User: The target is the DUF3800 domain-containing protein from Thermobifida fusca.

Target sequence: MDSSPAGGRVAYGDESYLEAVSGGYYVLASVTFDPSVAEEARQAMRELRGNRRTDKLHWNEMDRKQREAAAFTVASLEGFHVVAVGAPVPLKRQERARAACLTRLVDELYGYEVRTLVLESRGRTLDKKDERVVRPFQAQHNDDRFTLRHEPGGNEPLLWAADIVAGAVRAKQDGESRYCDILHDNLYDVTVFVR

Starting minibinder: MKFDLSDPKIRALVDSLVEVLKVYIGIGDYEVANAVIDAKIDRFEEEHGVEIPDSDILTLVYDAYLEDLDEEEVLRKLQ

Here is the predicted structure of the unmutated complex.
């Protein structure tokens, strides 16, 4: 089943990273669910959140079994998830790493017929930096434009699904591959050079 | 050191980085563009004994690149 017929497909993204003198990394993950299951995916994310006190679901607050269930839930829904990974990332290079990951991610998503990427807002100043990074790509594809949007994390449950995928890939960077193994058939990671 | 365009050394660096963006974005090779930009910034920092905040230099470079791009679009439309 191909992408949606109008306006292209919509991806939702989130980051995860480690700042370290040695072995730092940057992960920029995206989830793209088939339009026919997008609302089912949102409901699944709300069910995983359950009665948590936060207004969104956070991978870092889950234990191992919760993480496995979250990864399995995402894997059970038709979609594809593209992740850009920068490793190693030197200390104090997180914004350069993000720019490199975002540039690569947008290019990959465009090839999968995605035309909108929704990221969790980091505030106006940082959101504008993302917009600057994507603008040259947009100019090169003026006839079939790519749109970058930012949303508060609590407003869009599909951003929580992106957090789950980012968390799974972060765990793999830390030596634990079980969550990525659950996502395997839907997960497409690319390595980004960051120096 | 001031990390803005009032410093001639920063202006020269930014101009150099904008040229890198023009070349590599023009052929769609964003990964090489990023690598060359990183190398040029690292070399500049080494040569001048400074540490440039990532967010400051990227903002200057992308703003300058986008300004040039917008000017080119205006000139194209006048033709």
């Amino acid at each position: 089943m191909d992408s949606s017929p109008a306006g292209g497909r919509v991806a939702y993204g989130d980051e995860s990273y480690l700042e370290a003198v040695s072995g730092g990394y940057y992960v920029l993950a995206s989830v793209t669910f088939d339009p026919s299951v997008a609302e089912e995916a949102r409901q699944a994310m709300r069910e995983l959140r359950g009665n948590r006190r936060t207004d969104k679901l956070h991978w870092n607050e889950m234990d191992r079994k919760q993480r496995e269930a979250a990864a399995f839930t995402v894997a059970s829904l038709e979609g594809f998830h593209v992740v850009a990974v920068g490793a190693p990332v030197p200390l104090k290079r997180q914004e350069r790493a993000r720019a490199a990951c975002l540039t690569r991610l947008v290019d990959e998503l465009y090839g999968y017929e995605v035309r909108t990427l929704v990221l969790e807002s980091r505030g106006r100043t940082l959101d504008k930096k993302d917009e600057r990074v994507v603008r040259p790509f947009q100019a090169q594809h003026n006839d079939d434009r790519f749109t970058l949007r930012h949303e508060p994390g609590g407003n869009e449950p599909l951003l929580w699904a992106a957090d789950i995928v980012a968390g799974a890939v972060r765990a793999k960077q830390d030596g634990e591959s079980r969550y990525c193994d659950i996502l395997h058939d839907n997960l497409y990671d690319v390595t980004v050079f960051v120096r | 050191m001031k990390f803005d365009l009032s410093d001639p050394k920063i202006r020269a660096l930014v101009d150099s980085l904008v040229e890198v963006l023009k070349v590599y974005i023009g052929i769609g090779d964003y990964e090489v563009a990023n690598a060359v930009i990183d190398a040029k910034i690292d070399r500049f920092e080494e040569e001048h004994g400074v540490e440039i905040p990532d967010s400051d230099i990227l903002t200057l470079v992308y703003d300058a690149y986008l300004e040039d791009l917008d000017e080119e679009e205006v000139l194209r439309k006048l033709q």

Nothing here is measured: all structures and effects on binding are computed predictions.

The first step is G26A in the binder's helix 1, where G26 grazes target Q140. Should I worry about it wrecking predicted binding?

Expert: No, it seems to leave predicted binding alone. A26 also just brushes Q140, so the added methyl probably finds little to grip. The parent sequence keeps G26.

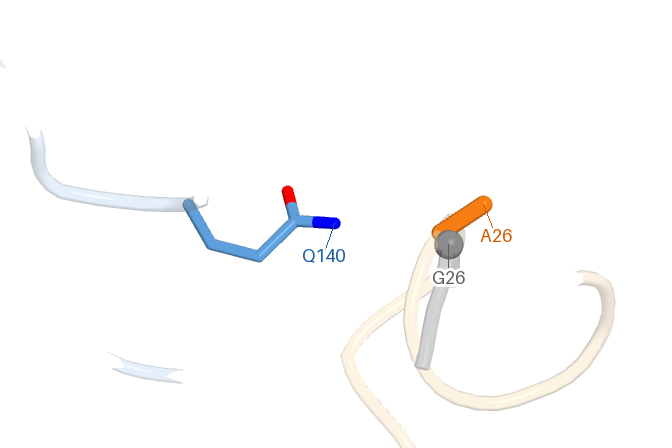
G26A beside target Q140, with the old side chain gray, the new one orange and the target blue. The close-ups each come from a single predicted structure, whose polar contacts are dashed; the description keeps to bonds found in a majority of the models.

User: Binder G26 grazes target Q140, I41 rests on target R96, and D63 salt-bridges target R132. Judge G26T, I41D and D63Q together: does predicted binding drop?

Expert: Yes, it is predicted to drop, so the parent sequence stands. No reliable pose emerges. Losing a charge pair or a hydrophobic contact could hurt, but no substitution is isolated.

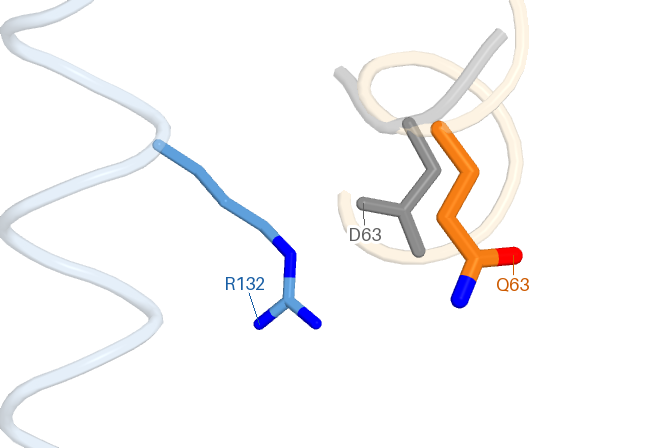
D63Q near target R132, with the variant laid onto the earlier pose.

User: Binder D38, in helix 2, salt-bridges target R96, and touches target R195 while hydrogen-bonding to its backbone. Does D38N retain less predicted affinity than the parent sequence?

Expert: No, it is predicted to hold far more, and D38N carries forward. N38 simply lies against R96. Binder E31 gains a hydrogen bond to target F193's backbone and D54 a salt bridge to target R93, while binder N34, I41 and D54 lose some packing. With binder D42 and D54 already pairing with R96, a neutral amide may relieve crowding among acids.

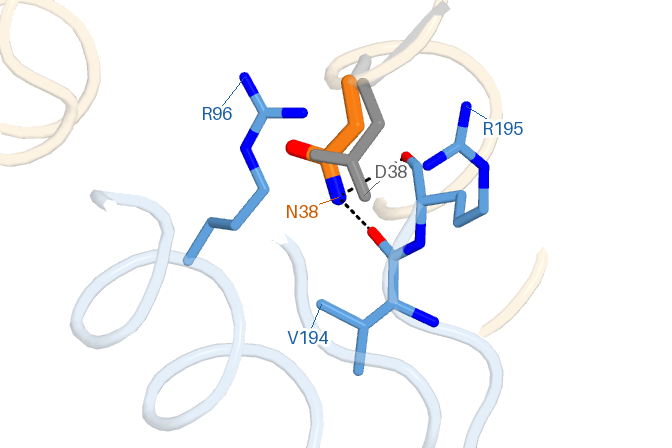
D38N with target R96, V194 and R195.

User: Binder I25, in helix 1, touches target P136, while L60 and K77 in helix 3 have no lasting target contact. What's the likely effect of I25F, L60A and K77R?

Expert: A gain in predicted binding, so all three join the parent sequence. F25 still meets P136, and A60 and R77 stay off the interface. An aromatic ring may cover proline better, though the credit can't be assigned.

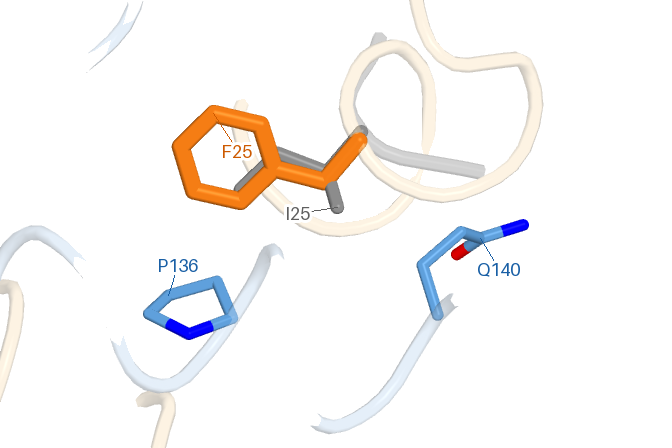
I25F with target P136 and Q140.

User: Binder Y30, in helix 2, contacts target T103, D107 and F137. N38 meets target R96, and L58 target E95 and R96. Is a variant with Y30F, N38T and L58I expected to outperform the parent sequence?

Expert: No, it is predicted to underperform badly and is dropped. Its placement is uncertain. The missing hydroxyl or the two newly β-branched side chains, which helices tend to dislike, could be responsible.

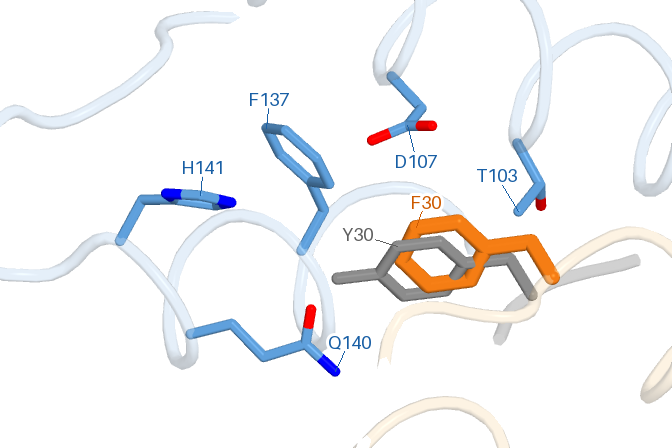
Y30F with target T103, D107, F137, Q140 and H141.

User: Binder Y30 has those same contacts, D42 salt-bridges target R93 and R96, and E67 has no steady partner. Would I regret ordering Y30P, D42E and E67L together?

Expert: Probably; predicted binding gets far worse, so the parent sequence stays. There is no trustworthy pose to inspect, but proline removes an aromatic contact and may distort helix 2, and glutamate may overshoot the arginines.

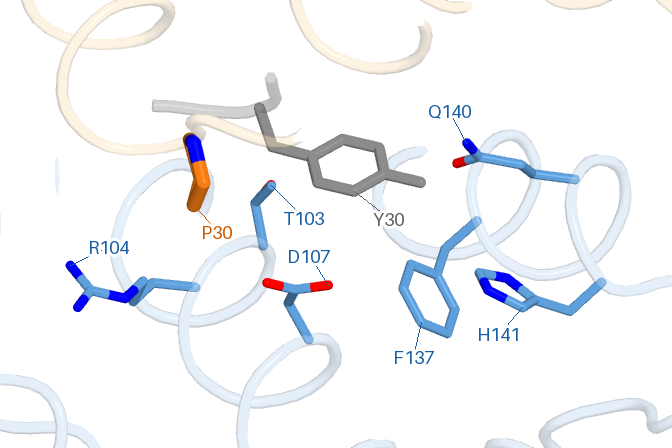
Y30P with target residues including T103, D107 and F137.

User: I'm worried about D7N, although binder D7 sits in a loop without steady target contact. Should I be?

Expert: No, modelled binding stays about the same, and D7 is kept. N7 also stays off the target, which probably explains the tolerance. Binder N34 gains a hydrogen bond to target T103 without evident benefit.

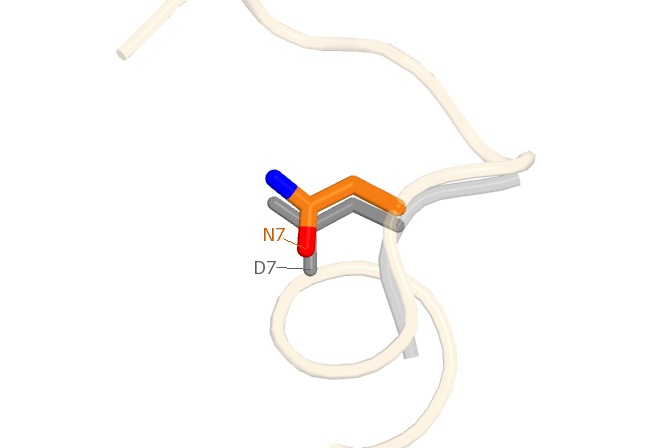
D7N, with no target residue close enough to draw.

User: Judge D42L, which replaces the binder's helix 2 acid bridging target R93 and R96. Does computed binding drop?

Expert: Yes, computed binding drops sharply, so D42 stays. L42 holds no steady contact. Binder E45 and E51 pick up salt bridges to R96 and R93, respectively, but apparently can't replace an acid at position 42.

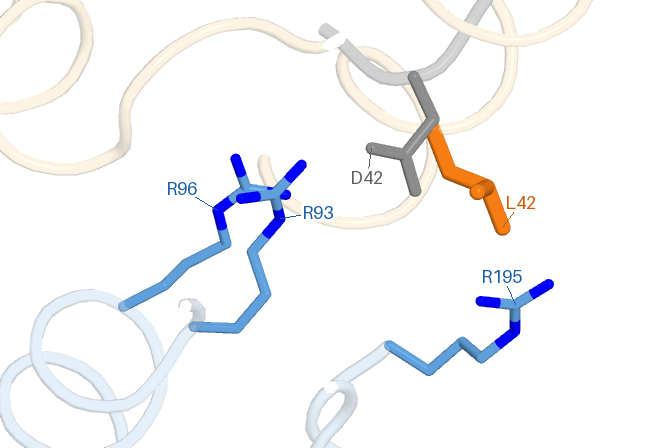
D42L with target R93, R96 and R195.

User: In helix 2, binder E31 salt-bridges target R104, N34 touches target A100, and A35 touches target F193. Do E31L, N34E and A35E leave less predicted affinity than the parent sequence has?

Expert: No, predicted affinity is far higher, and all three carry forward. L31 nestles against target A100, T103 and R104. E34 touches target A99 and hydrogen-bonds to T103 and A100's backbone, while E35 stays on F193. Binder N38 and A39 now reach target R195, though binder L58 and Y62 lose some packing. Helix 2 plausibly fits more snugly, but the individual contributions are unknown.

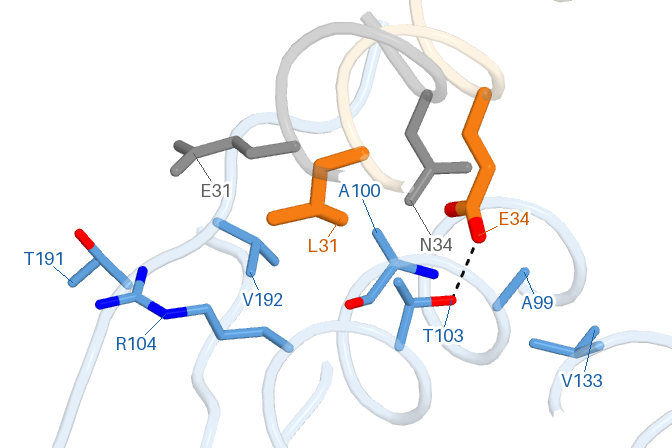
E31L and N34E with target residues including A99, A100, T103 and R104.

User: Binder F25 contacts target P136 and Q140, N38 meets target R96 and R195, and S55 hydrogen-bonds to target E95 and K129. What's the likely effect of F25I, N38E and S55K?

Expert: A large predicted loss in binding, so none is kept. The binder shifts: I25 moves to target R132, E38 keeps only R96, and K55 merely leans on E95. Binder Y30 loses target T103, F137 and Q140. Restoring charge at 38 or putting lysine near K129 may cause repulsion.

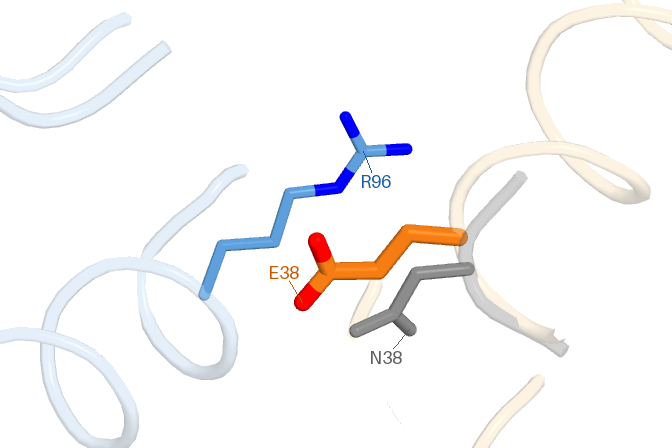
N38E near target R96, with the old binder laid onto the new pose.

User: Binder N38 and S55 have those same partners, and T59 in helix 3 skims target K129 and R132. Are N38D, S55V and T59W together expected to outperform the parent sequence?

Expert: No, they are predicted to fall far short and are discarded. The pose is unresolved. N38D undoes an earlier gain, valine lacks serine's hydrogen-bonding hydroxyl, and tryptophan adds bulk, so any could contribute.

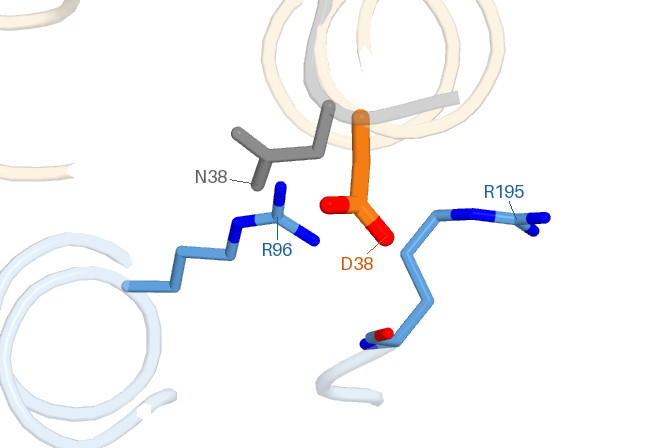
N38D near target R96 and R195, with the variant laid onto the earlier pose.

User: Binder D42 now salt-bridges target R93, R96 and R195. Is D42Q something I'd regret ordering?

Expert: Probably; binding is expected to get much worse, and D42 remains. No dependable pose is found. Glutamine is polar but neutral and longer, suggesting this arginine cluster needs aspartate's charge, its short reach, or both.

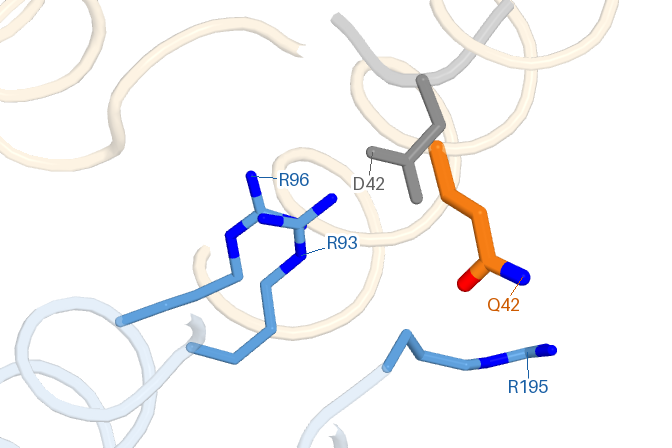
D42Q with target R93, R96 and R195.

User: Binder F25 meets target P136 and Q140, E34 contacts target A99, A100 and T103, and D54 in helix 3 salt-bridges target R93 and R96. Should I worry about combining F25M, E34T and D54E?

Expert: Yes, binding is predicted to worsen greatly, so the parent sequence holds. The new contacts can't be placed reliably. Threonine may be too short for E34's hydrogen bonds, E54 too long for its arginines, or methionine a poorer cover for P136.

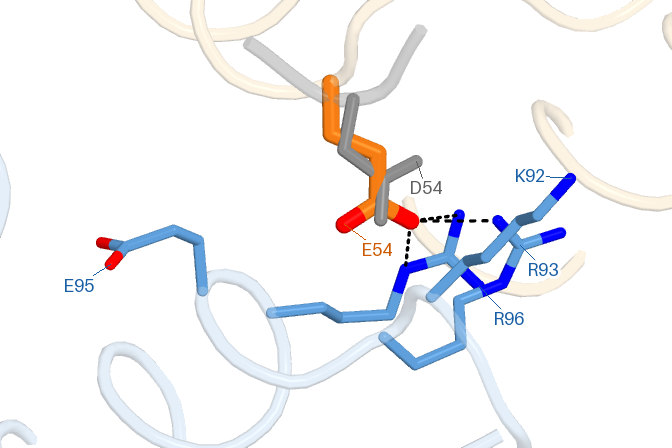
D54E with target K92, R93, E95 and R96.

User: Binder Y65, in helix 3, rests on target P136. Judge Y65F: does modelled binding drop?

Expert: Yes, modelled binding drops, so Y65 stays. F65 still touches P136, as binder L66 now does, but binder E73 loses its salt bridge to target R135. The hydroxyl seems to matter, though the local contacts don't explain why.

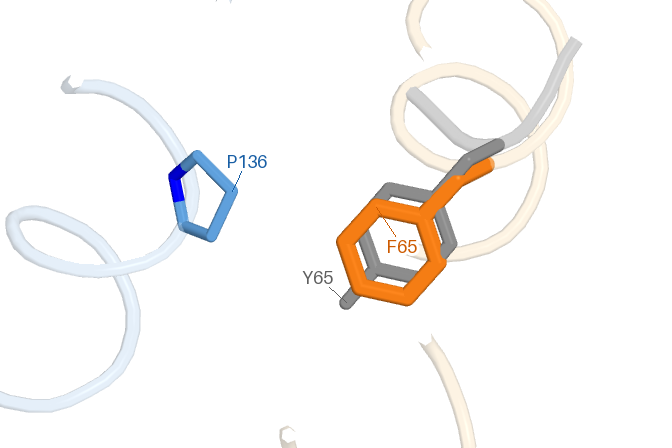
Y65F beside target P136.

User: Binder I41 brushes target R96, L66 lies against target R132 and R135, and E73 salt-bridges R135. Does a variant with I41V, L66W and E73I retain less predicted affinity?

Expert: Yes, it is predicted to retain far less and is set aside. Without a credible pose, I can only suggest that tryptophan crowds the arginines or that losing E73's charge is costly.

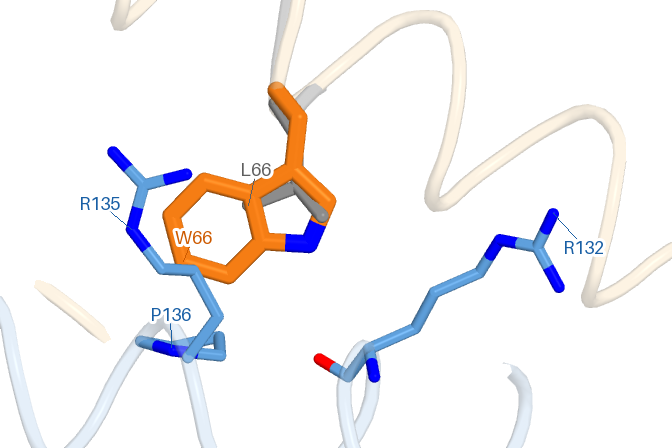
L66W near target R132, R135 and P136, with the variant laid onto the earlier pose.

User: Which design is best overall, and what does this target want?

Expert: The best carries I25F, E31L, N34E, A35E, D38N, L60A and K77R. It is predicted to bind far better than the start, with a confidently modelled interface.

Final sequence: MKFDLSDPKIRALVDSLVEVLKVYFGIGDYLVAEEVINAKIDRFEEEHGVEIPDSDILTAVYDAYLEDLDEEEVLRRLQ

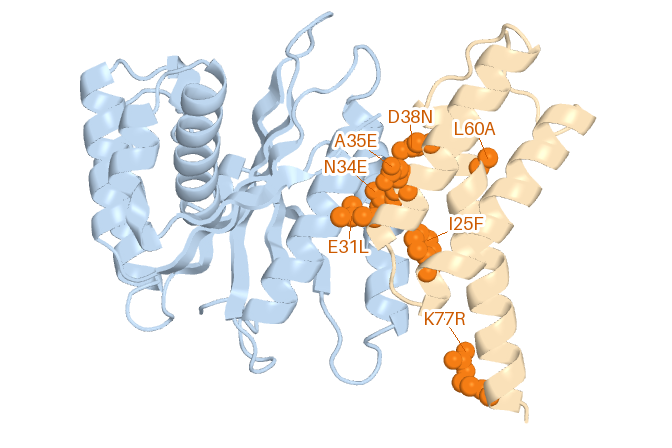
The final complex, with the target pale blue, the binder pale orange and side chains that differ from the start as orange spheres.

The predictions favor acids facing the target's basic patches: binder D42 and D54 at target R93 and R96, and binder D63, D70 and E73 at target R132 or R135. Binder position 38, however, does better with neutral asparagine.

They also favor aromatic binder residues F25, Y30 and Y65 around target P136, and leucine at 31 with glutamate at 34 against target A100 and T103, though of these only Y65 is tested alone.

Avoid neutralizing binder D42, returning an acid to 38 or removing Y65's hydroxyl. More tentatively, since these substitutions come in groups, avoid lengthening the acids at 42 and 54, replacing Y30 or S55, or putting tryptophan at 59 or 66.